# Strand and helix contacts in a minibinder for a Bet v I family protein

The target was a Bet v I/Major latex protein domain-containing protein from the 50 kb inversion clade.

Target sequence: MALTGKLSVEVTLQTPAAKYFNIFITQFHKFQNICERIHEAKMHEGDNWHVPHSVKNWTLIVDGKPIKLKEKIEAIDKENKSVTYNFFDGDISKNYKVFKVFLQVFEKSDGGASIKFTIEYEKISENVEAPYGFLEFFEKSAKDIDSHLLKA

Starting minibinder sequence: MIRISDNEVEFVDPDNGYSIRVKISDDGEVAIIDMILMDGTPVRVTLEGDNLEPVFEADEDSAFAIVRDEDGEILYRMQLPAAVLAMVQ

This is the structural model for those sequences.
């Protein structure tokens, strides 16, 4: 029996797509200082935040509760402005066998942008809820990042 | 205002421009939730499932937009602005 699912959230942005995407591949280590829902980010394994194989520890606020997880980048596609992340360990592995996050930034015809986060997950059991709380986390964080970039 | 059709539910707050529209695909397998947030930001959520059903629910203090699958599992839940409490049961 497959316990798999797919959820996404797409947020309209005021920052141009290239500028917005660039912060994810050059300043990921600063998100704990930008996003209200990100309380801690620390390198766990490796020395470069923006490459595959580096592993990071995160403390995030999801549904009003702090959760701890590990993240690593599985792929970066600069041409399509996308990143694939794997979330694992910590509070993730208590509920999910698979938790992949696909991020993509789009140019809009009016000169604006949007960012879409897609979660592909597999629950450890039927008693686990779908991870819809992460959609609010991504939405709020995307807006915090947009606001930060607009001040500059 | 809440609008109900075979596969679509919509609320639009005439005072502040907040809106949420939940539409279920014809085969019942995809839900698209289009929102205009209180600050005017457009947001779209997309969900996959089986025989998806949009529901607006309320308790004494809160109103929620919910998408459930055929087994009653909540695939999405979002708290609505307090002004909605008088408009949903």
């Amino acid at each position: 029996m497959a316990l798999t699912g797919k959820l996404s959230v797409e947020v309209t942005l005021q920052t141009p797509a290239a500028k917005y995407f660039n912060i994810f591949i050059t300043q990921f280590h600063k998100f704990q200082n930008i996003c209200e829902r990100i309380h801690e980010a620390k390198m766990h394994e490796g020395d470069n935040w923006h490459v595959p194989h580096s592993v990071k520890n995160w403390t995030l606020i999801v549904d009003g509760k702090p959760i701890k997880l590990k993240e690593k980048i599985e792929a970066i596609d600069k041409e399509n402005k996308s990143v694939t992340y794997n979330f694992f360990d910590g509070d993730i592995s208590k509920n999910y066998k698979v938790f992949k996050v696909f991020l993509q930034v789009f140019e809009k015809s009016d000169g604006g942008a949007s960012i879409k986060f897609t979660i592909e997950y597999e629950k450890i059991s039927e008693n686990v809820e779908a991870p819809y709380g992460f959609l609010e986390f991504f939405e709020k964080s995307a807006k915090d990042i947009d606001s930060h970039l607009l001040k500059a | 205002m809440i609008r109900i059709s075979d596969n679509e539910v919509e609320f639009v707050d005439p005072d502040n421009g907040y809106s949420i529209r939940v539409k279920i695909s014809d085969d019942g397998e995809v839900a698209i939730i289009d929102m205009i947030l209180m600050d005017g930001t457009p947001v779209r959520v997309t969900l996959e499932g089986d025989n998806l059903e949009p529901v607006f629910e309320a308790d004494e203090d809160s109103a929620f937009a919910i998408v459930r699958d055929e087994d009653g599992e909540i695939l999405y839940r979002m708290q609505l602005p307090a002004a909605v409490l008088a408009m949903v049961q």

All structures and outcomes described here were computed with a structure prediction model rather than measured, and real binding may differ.

## The paired strands and their surroundings

The first candidate changed binder Leu47 to Val, in the fifth strand, and predicted affinity rose. Leucine had rested against target Leu7, and valine did the same. The position lay between binder Thr46 and Glu48, whose backbones were hydrogen bonded to those of target Ser8 and Lys6. Valine branches close to the backbone and favors an extended strand, so it may have steadied this pairing while preserving the nonpolar contact. Val47 was carried forward.

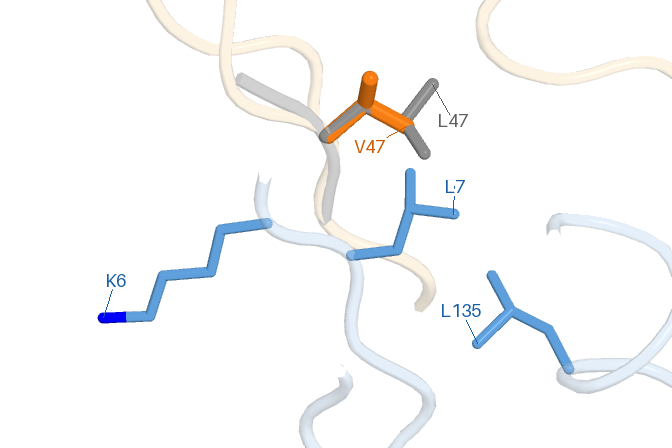
Binder Leu47 to Val beside target Lys6, Leu7 and Leu135, with the old side chain in gray, the new one in orange and the target's residues in blue. In every panel, a dashed line is a polar contact in that particular model; the text counts only contacts that most of the models share.

Changing Leu75 to Phe, in the binder's eighth strand, left predicted affinity about level with the best design so far. Leucine had only grazed target Leu7, Tyr121, Ala130 and Tyr132. Phenylalanine brushed the same residues except Tyr121, and elsewhere binder Asp71 lost its contact with target Met1. The larger ring apparently found no snug place to bury its extra surface, and Leu75 stayed.

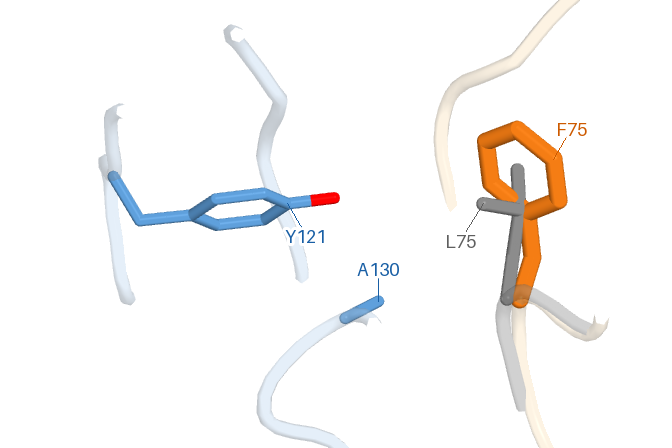
Binder Leu75 to Phe, shown with target Tyr121 and Ala130.

With Glu53 changed to Lys in its sixth strand, the binder was neither more nor less likely to bind, by the model. Neither side chain made a lasting contact with the target. Reversing a charge can matter greatly beside a charged partner, but this position had none across the interface. The candidate was set aside.

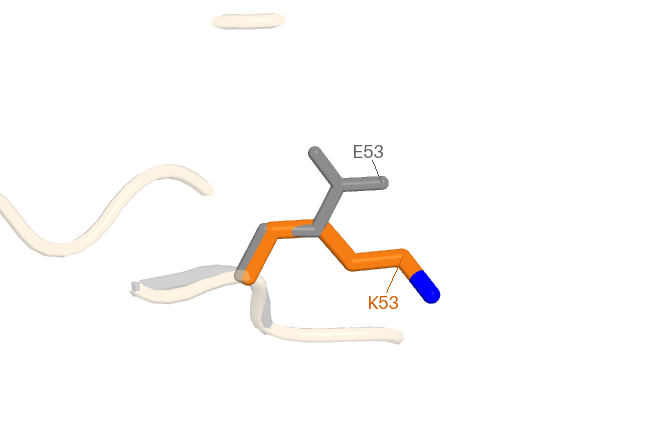
Binder Glu53 to Lys, with no target residue near enough to be drawn.

The next candidate combined Ser5 to Gly, in the binder's first strand, with Asp6 to Pro, in the adjoining loop. Predicted affinity held about steady. Neither position engaged the target consistently before or after. Glycine loosens a backbone and proline restricts it, but any such local effects did not seem to reach the binding surface. Neither change was kept.

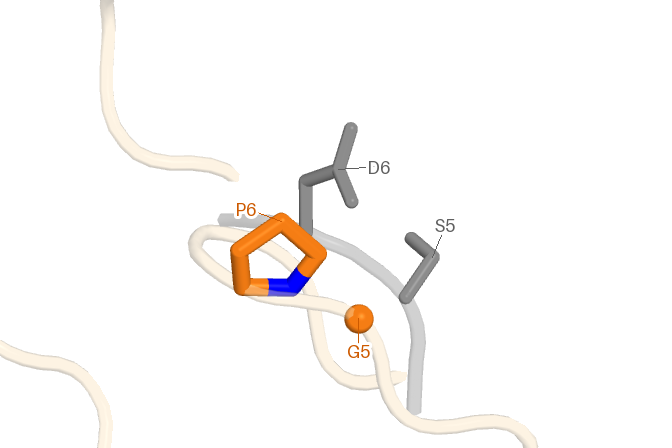
Binder Ser5 to Gly and Asp6 to Pro, with no target residue close enough to appear.

## In and around the helix-facing surface

Binder Leu37 to Ile, in the fourth strand, was tried together with Tyr76 to Ser, in the eighth, and predicted affinity fell sharply. In the best design so far, Leu37 had leaned on target Lys143 and Tyr76 on target Leu135, both in the helical part of the site. The model could not place the altered binder with confidence, so its new contacts could not be described. Serine removes a broad aromatic surface, which could have left Leu135 uncovered, while isoleucine moves a branch nearer the backbone and could have fitted differently. This candidate did not separate the two effects, and both changes were dropped.

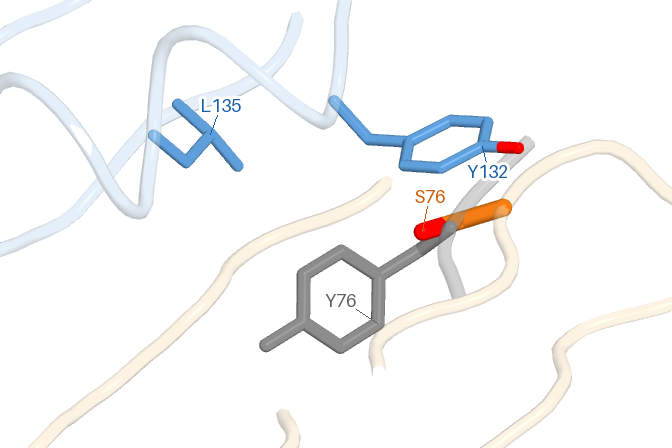
Binder Tyr76 to Ser beside target Tyr132 and Leu135, with the candidate laid onto the earlier design's pose.

Changing Met78 to Arg, further along the eighth strand, made the binder more likely to bind, by the model. Methionine had no regular partner on the target, whereas arginine formed a salt bridge with target Glu139. A long side chain with a positive tip is well suited to reaching an acidic group on a helix, and this new pairing probably accounted for the gain. Binder Val43 lost its contact with target Val11, evidently a tolerable cost. Arg78 joined Val47 in the best design so far.

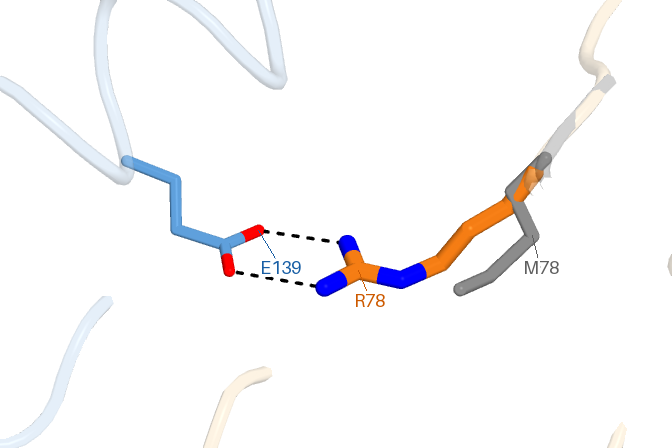
Binder Met78 to Arg, shown with target Glu139.

Another candidate paired Asp39 to Asn, in a binder loop, with Tyr76 to Asn. The model judged it far less likely to bind. Asp39 had formed a salt bridge with target Lys143, which the uncharged asparagine only skimmed. Tyr76 had lain against target Tyr132 and Leu135, and its smaller, polar replacement retained only Tyr132. New contacts of binder Thr41 with target Lys143, and of binder Val43 with target Val11, did not compensate.

The lost charge pair, the lost cover over Leu135 or both could explain the fall. Replacement of Tyr76 had now accompanied two large losses, which suggested that the ring mattered, although it had not been changed alone. Asp39 and Tyr76 were retained.

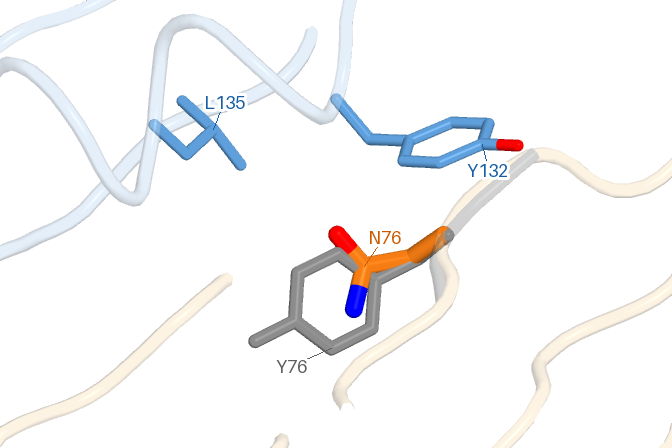
Binder Tyr76 to Asn, shown with target Tyr132 and Leu135.

Predicted affinity scarcely moved when Glu29 was changed to Asn in another binder loop. Neither residue was in sustained contact with the target, so removing the negative charge broke no interaction between the chains, and the amide added none. Glu29 remained.

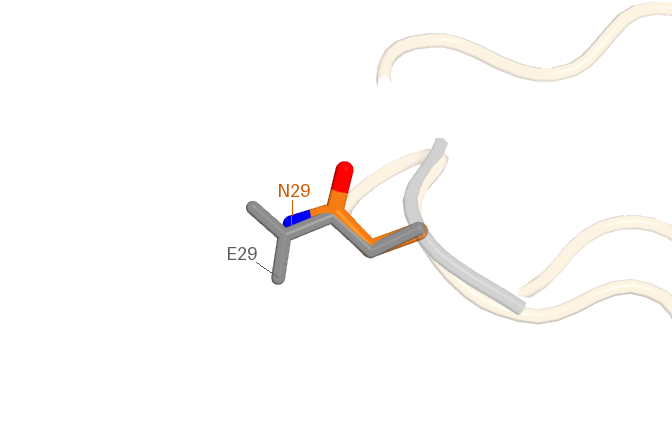
Binder Glu29 to Asn, with no target residue within drawing distance.

Binder Leu37 to Thr gave a candidate about as likely to bind, by the model, as the best design so far. In that design, leucine made only glancing contact with target Glu139 and Lys143. Threonine formed a hydrogen bond to Lys143, and binder Thr41 also settled against that lysine. A hydroxyl suits such charged surroundings, but a hydrogen bond at a surface often merely replaces one with water, which may be why it brought no clear benefit. Leu37 was kept.

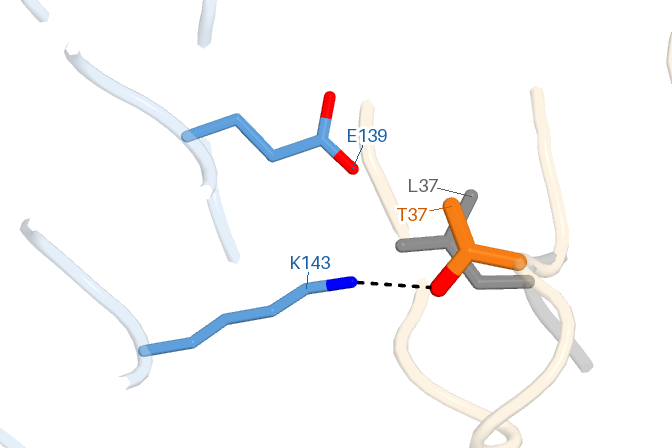
Binder Leu37 to Thr, shown with target Glu139 and Lys143.

## The binder's sheet and its target-facing edge

Phe11 to Leu, in the binder's second strand, was combined with Glu53 to Lys, in its sixth, and predicted affinity rose. Neither position had a persistent contact with the target in either design. The one difference at the interface was the loss of a salt bridge between binder Glu48 and target Lys6, so the contacts did not explain the gain.

Lys53 alone had made little difference earlier, which hinted at a role for Leu11, perhaps through the binder's internal packing. That earlier test lacked Arg78, however, and Leu11 was never tried alone, so a joint effect remained possible. Both changes were carried forward with Val47 and Arg78.

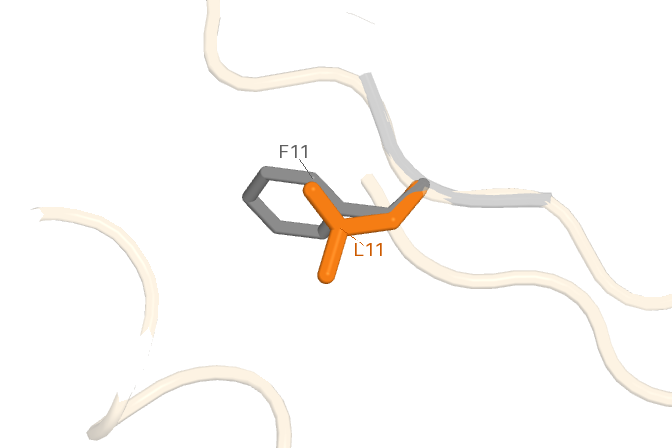
Binder Phe11 to Leu, with no target residue near enough to be shown.

Changing Glu48 to Ile in the binder's fifth strand had no clear effect on predicted affinity. Both residues lay against target Lys6 and shared a main-chain hydrogen bond with it. That bond needs no particular side chain, and the glutamate's salt bridge was already absent from the best design so far, so giving up the charge probably cost little. The change was not adopted.

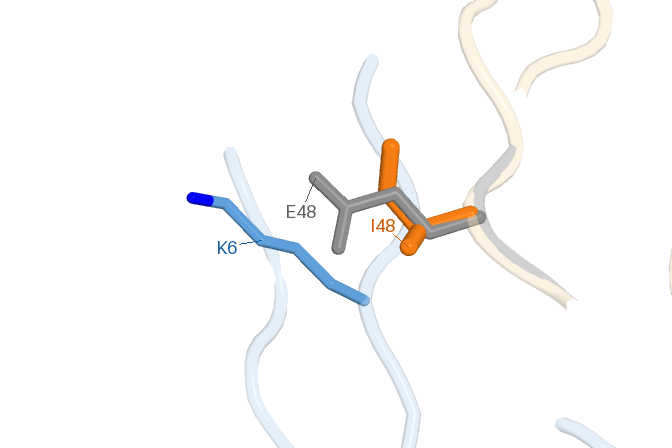
Binder Glu48 to Ile, shown with target Lys6.

## The flanks of the interface

When Ile74 was changed to Ala, in the loop before the binder's eighth strand, the modelled likelihood of binding stayed much the same. Isoleucine had sat against target Tyr132, while alanine only brushed that ring and target Ala130. Binder Tyr76 and Arg77 also met Tyr132 in the best design so far, which may have made the isoleucine's contribution dispensable. With nothing gained, Ile74 stayed.

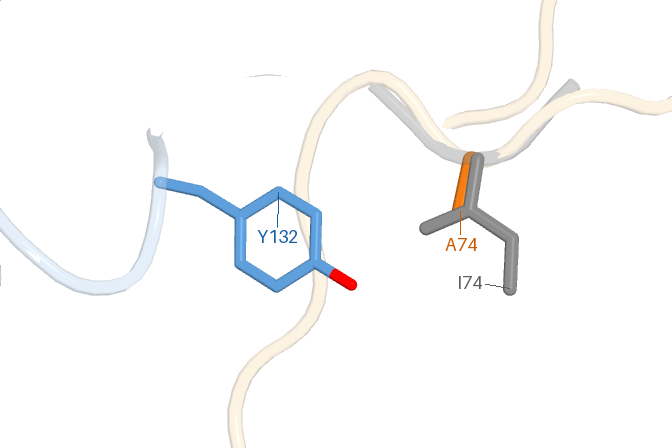
Binder Ile74 to Ala, shown with target Tyr132.

Back in the binder's fourth strand, Leu37 to Gln left predicted affinity essentially unchanged. In place of leucine's faint contacts with target Glu139 and Lys143, glutamine made a hydrogen bond to Glu139. As with threonine, a polar side chain found a partner here without a net benefit, plausibly because both groups had to shed water to meet. Leucine was again retained.

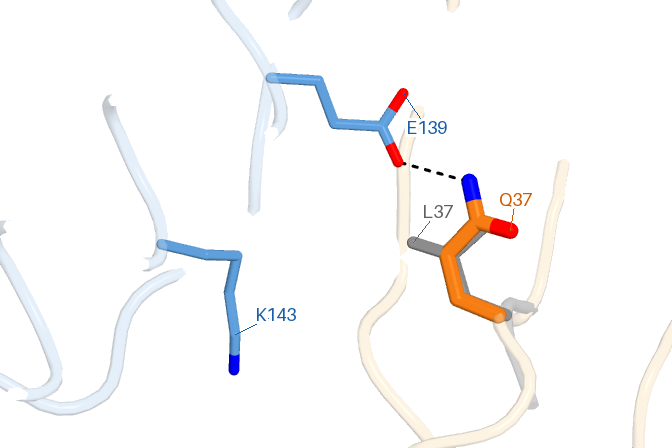
Binder Leu37 to Gln, shown with target Glu139 and Lys143.

The candidate with Pro42 changed to Asn, in the binder's fifth strand, was about equally likely to bind, by the model. Proline had nestled against target Thr12 and formed backbone hydrogen bonds with it, and asparagine reproduced the arrangement. Recognition at this end of the strand seemed to depend more on the position of the backbone than on the side chain it carried. Pro42 remained.

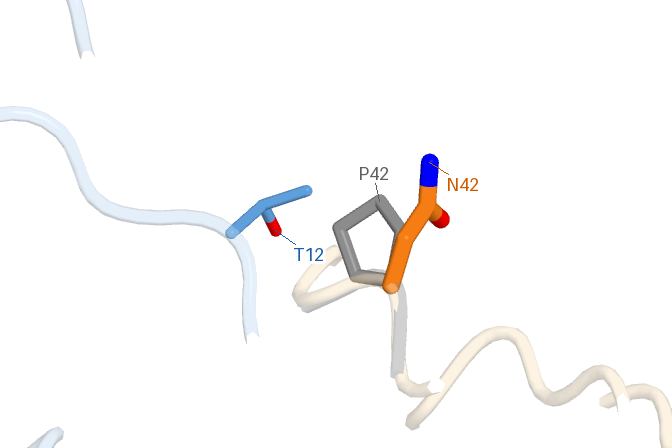
Binder Pro42 to Asn, shown with target Thr12.

Binder Ile74 to Asn put a polar residue in the loop before the eighth strand, and predicted affinity stayed about where it was. Like alanine, asparagine exchanged close contact with target Tyr132 for a light touch on Tyr132 and Ala130. Elsewhere, binder Glu48 regained its salt bridge with target Lys6, while binder Val45 parted from target Leu135. These shifts may have offset one another, but the two replacements together suggested that position 74 did not need a large nonpolar side chain. The change was not kept.

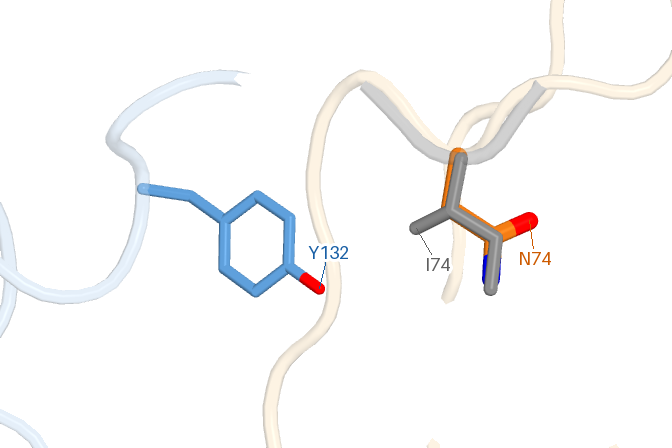
Binder Ile74 to Asn, shown with target Tyr132.

## The interface as a whole

The best design overall carried Phe11 to Leu, Leu47 to Val, Glu53 to Lys and Met78 to Arg. Its predicted affinity was far above that of the starting design, and its interface was modelled with confidence.

Final sequence: MIRISDNEVELVDPDNGYSIRVKISDDGEVAIIDMILMDGTPVRVTVEGDNLKPVFEADEDSAFAIVRDEDGEILYRRQLPAAVLAMVQ

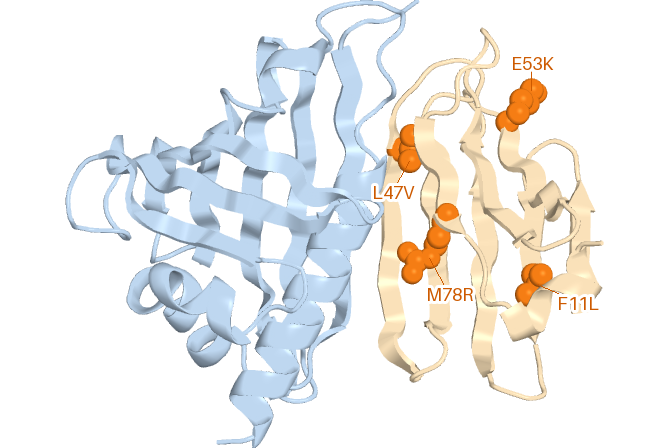
The whole final complex, with the target in pale blue, the binder in pale orange and the side chains that differ from the start as orange spheres.

The predictions favored a binder that engaged the target's strand and helical surface together. Along the strand, binder positions 42, 44, 46 and 48 paired their backbones with target Thr12, Glu10, Ser8 and Lys6, and the replacements tried at 42 and 48 were tolerated. Between them, the compact nonpolar side chains of binder Val43, Val45 and Val47 met target Glu139, Val9 with Leu135, and Leu7, respectively. Of these three positions only 47 was varied, and there valine was preferred to leucine.

Against the helical surface, the favored design offered complementary charges, with binder Arg78 opposite target Glu139 and binder Asp39 opposite target Lys143, and laid the aromatic ring of binder Tyr76 over target Tyr132 and Leu135. The case for a long, positive side chain at 78 was the most direct, since that change was made alone. Away from the interface, the predictions also favored binder Leu11 with Lys53, for reasons the contacts did not reveal.

The model gave little reward for new hydrogen bonds at binder position 37 or extra bulk at 75, and little penalty for a smaller or polar residue at 74. The changes to avoid were those that replaced Tyr76 with a small polar residue while also altering Leu37 or neutralizing Asp39. Since those effects were not separated, the predictions favored keeping both the aromatic ring at 76 and the negative charge at 39.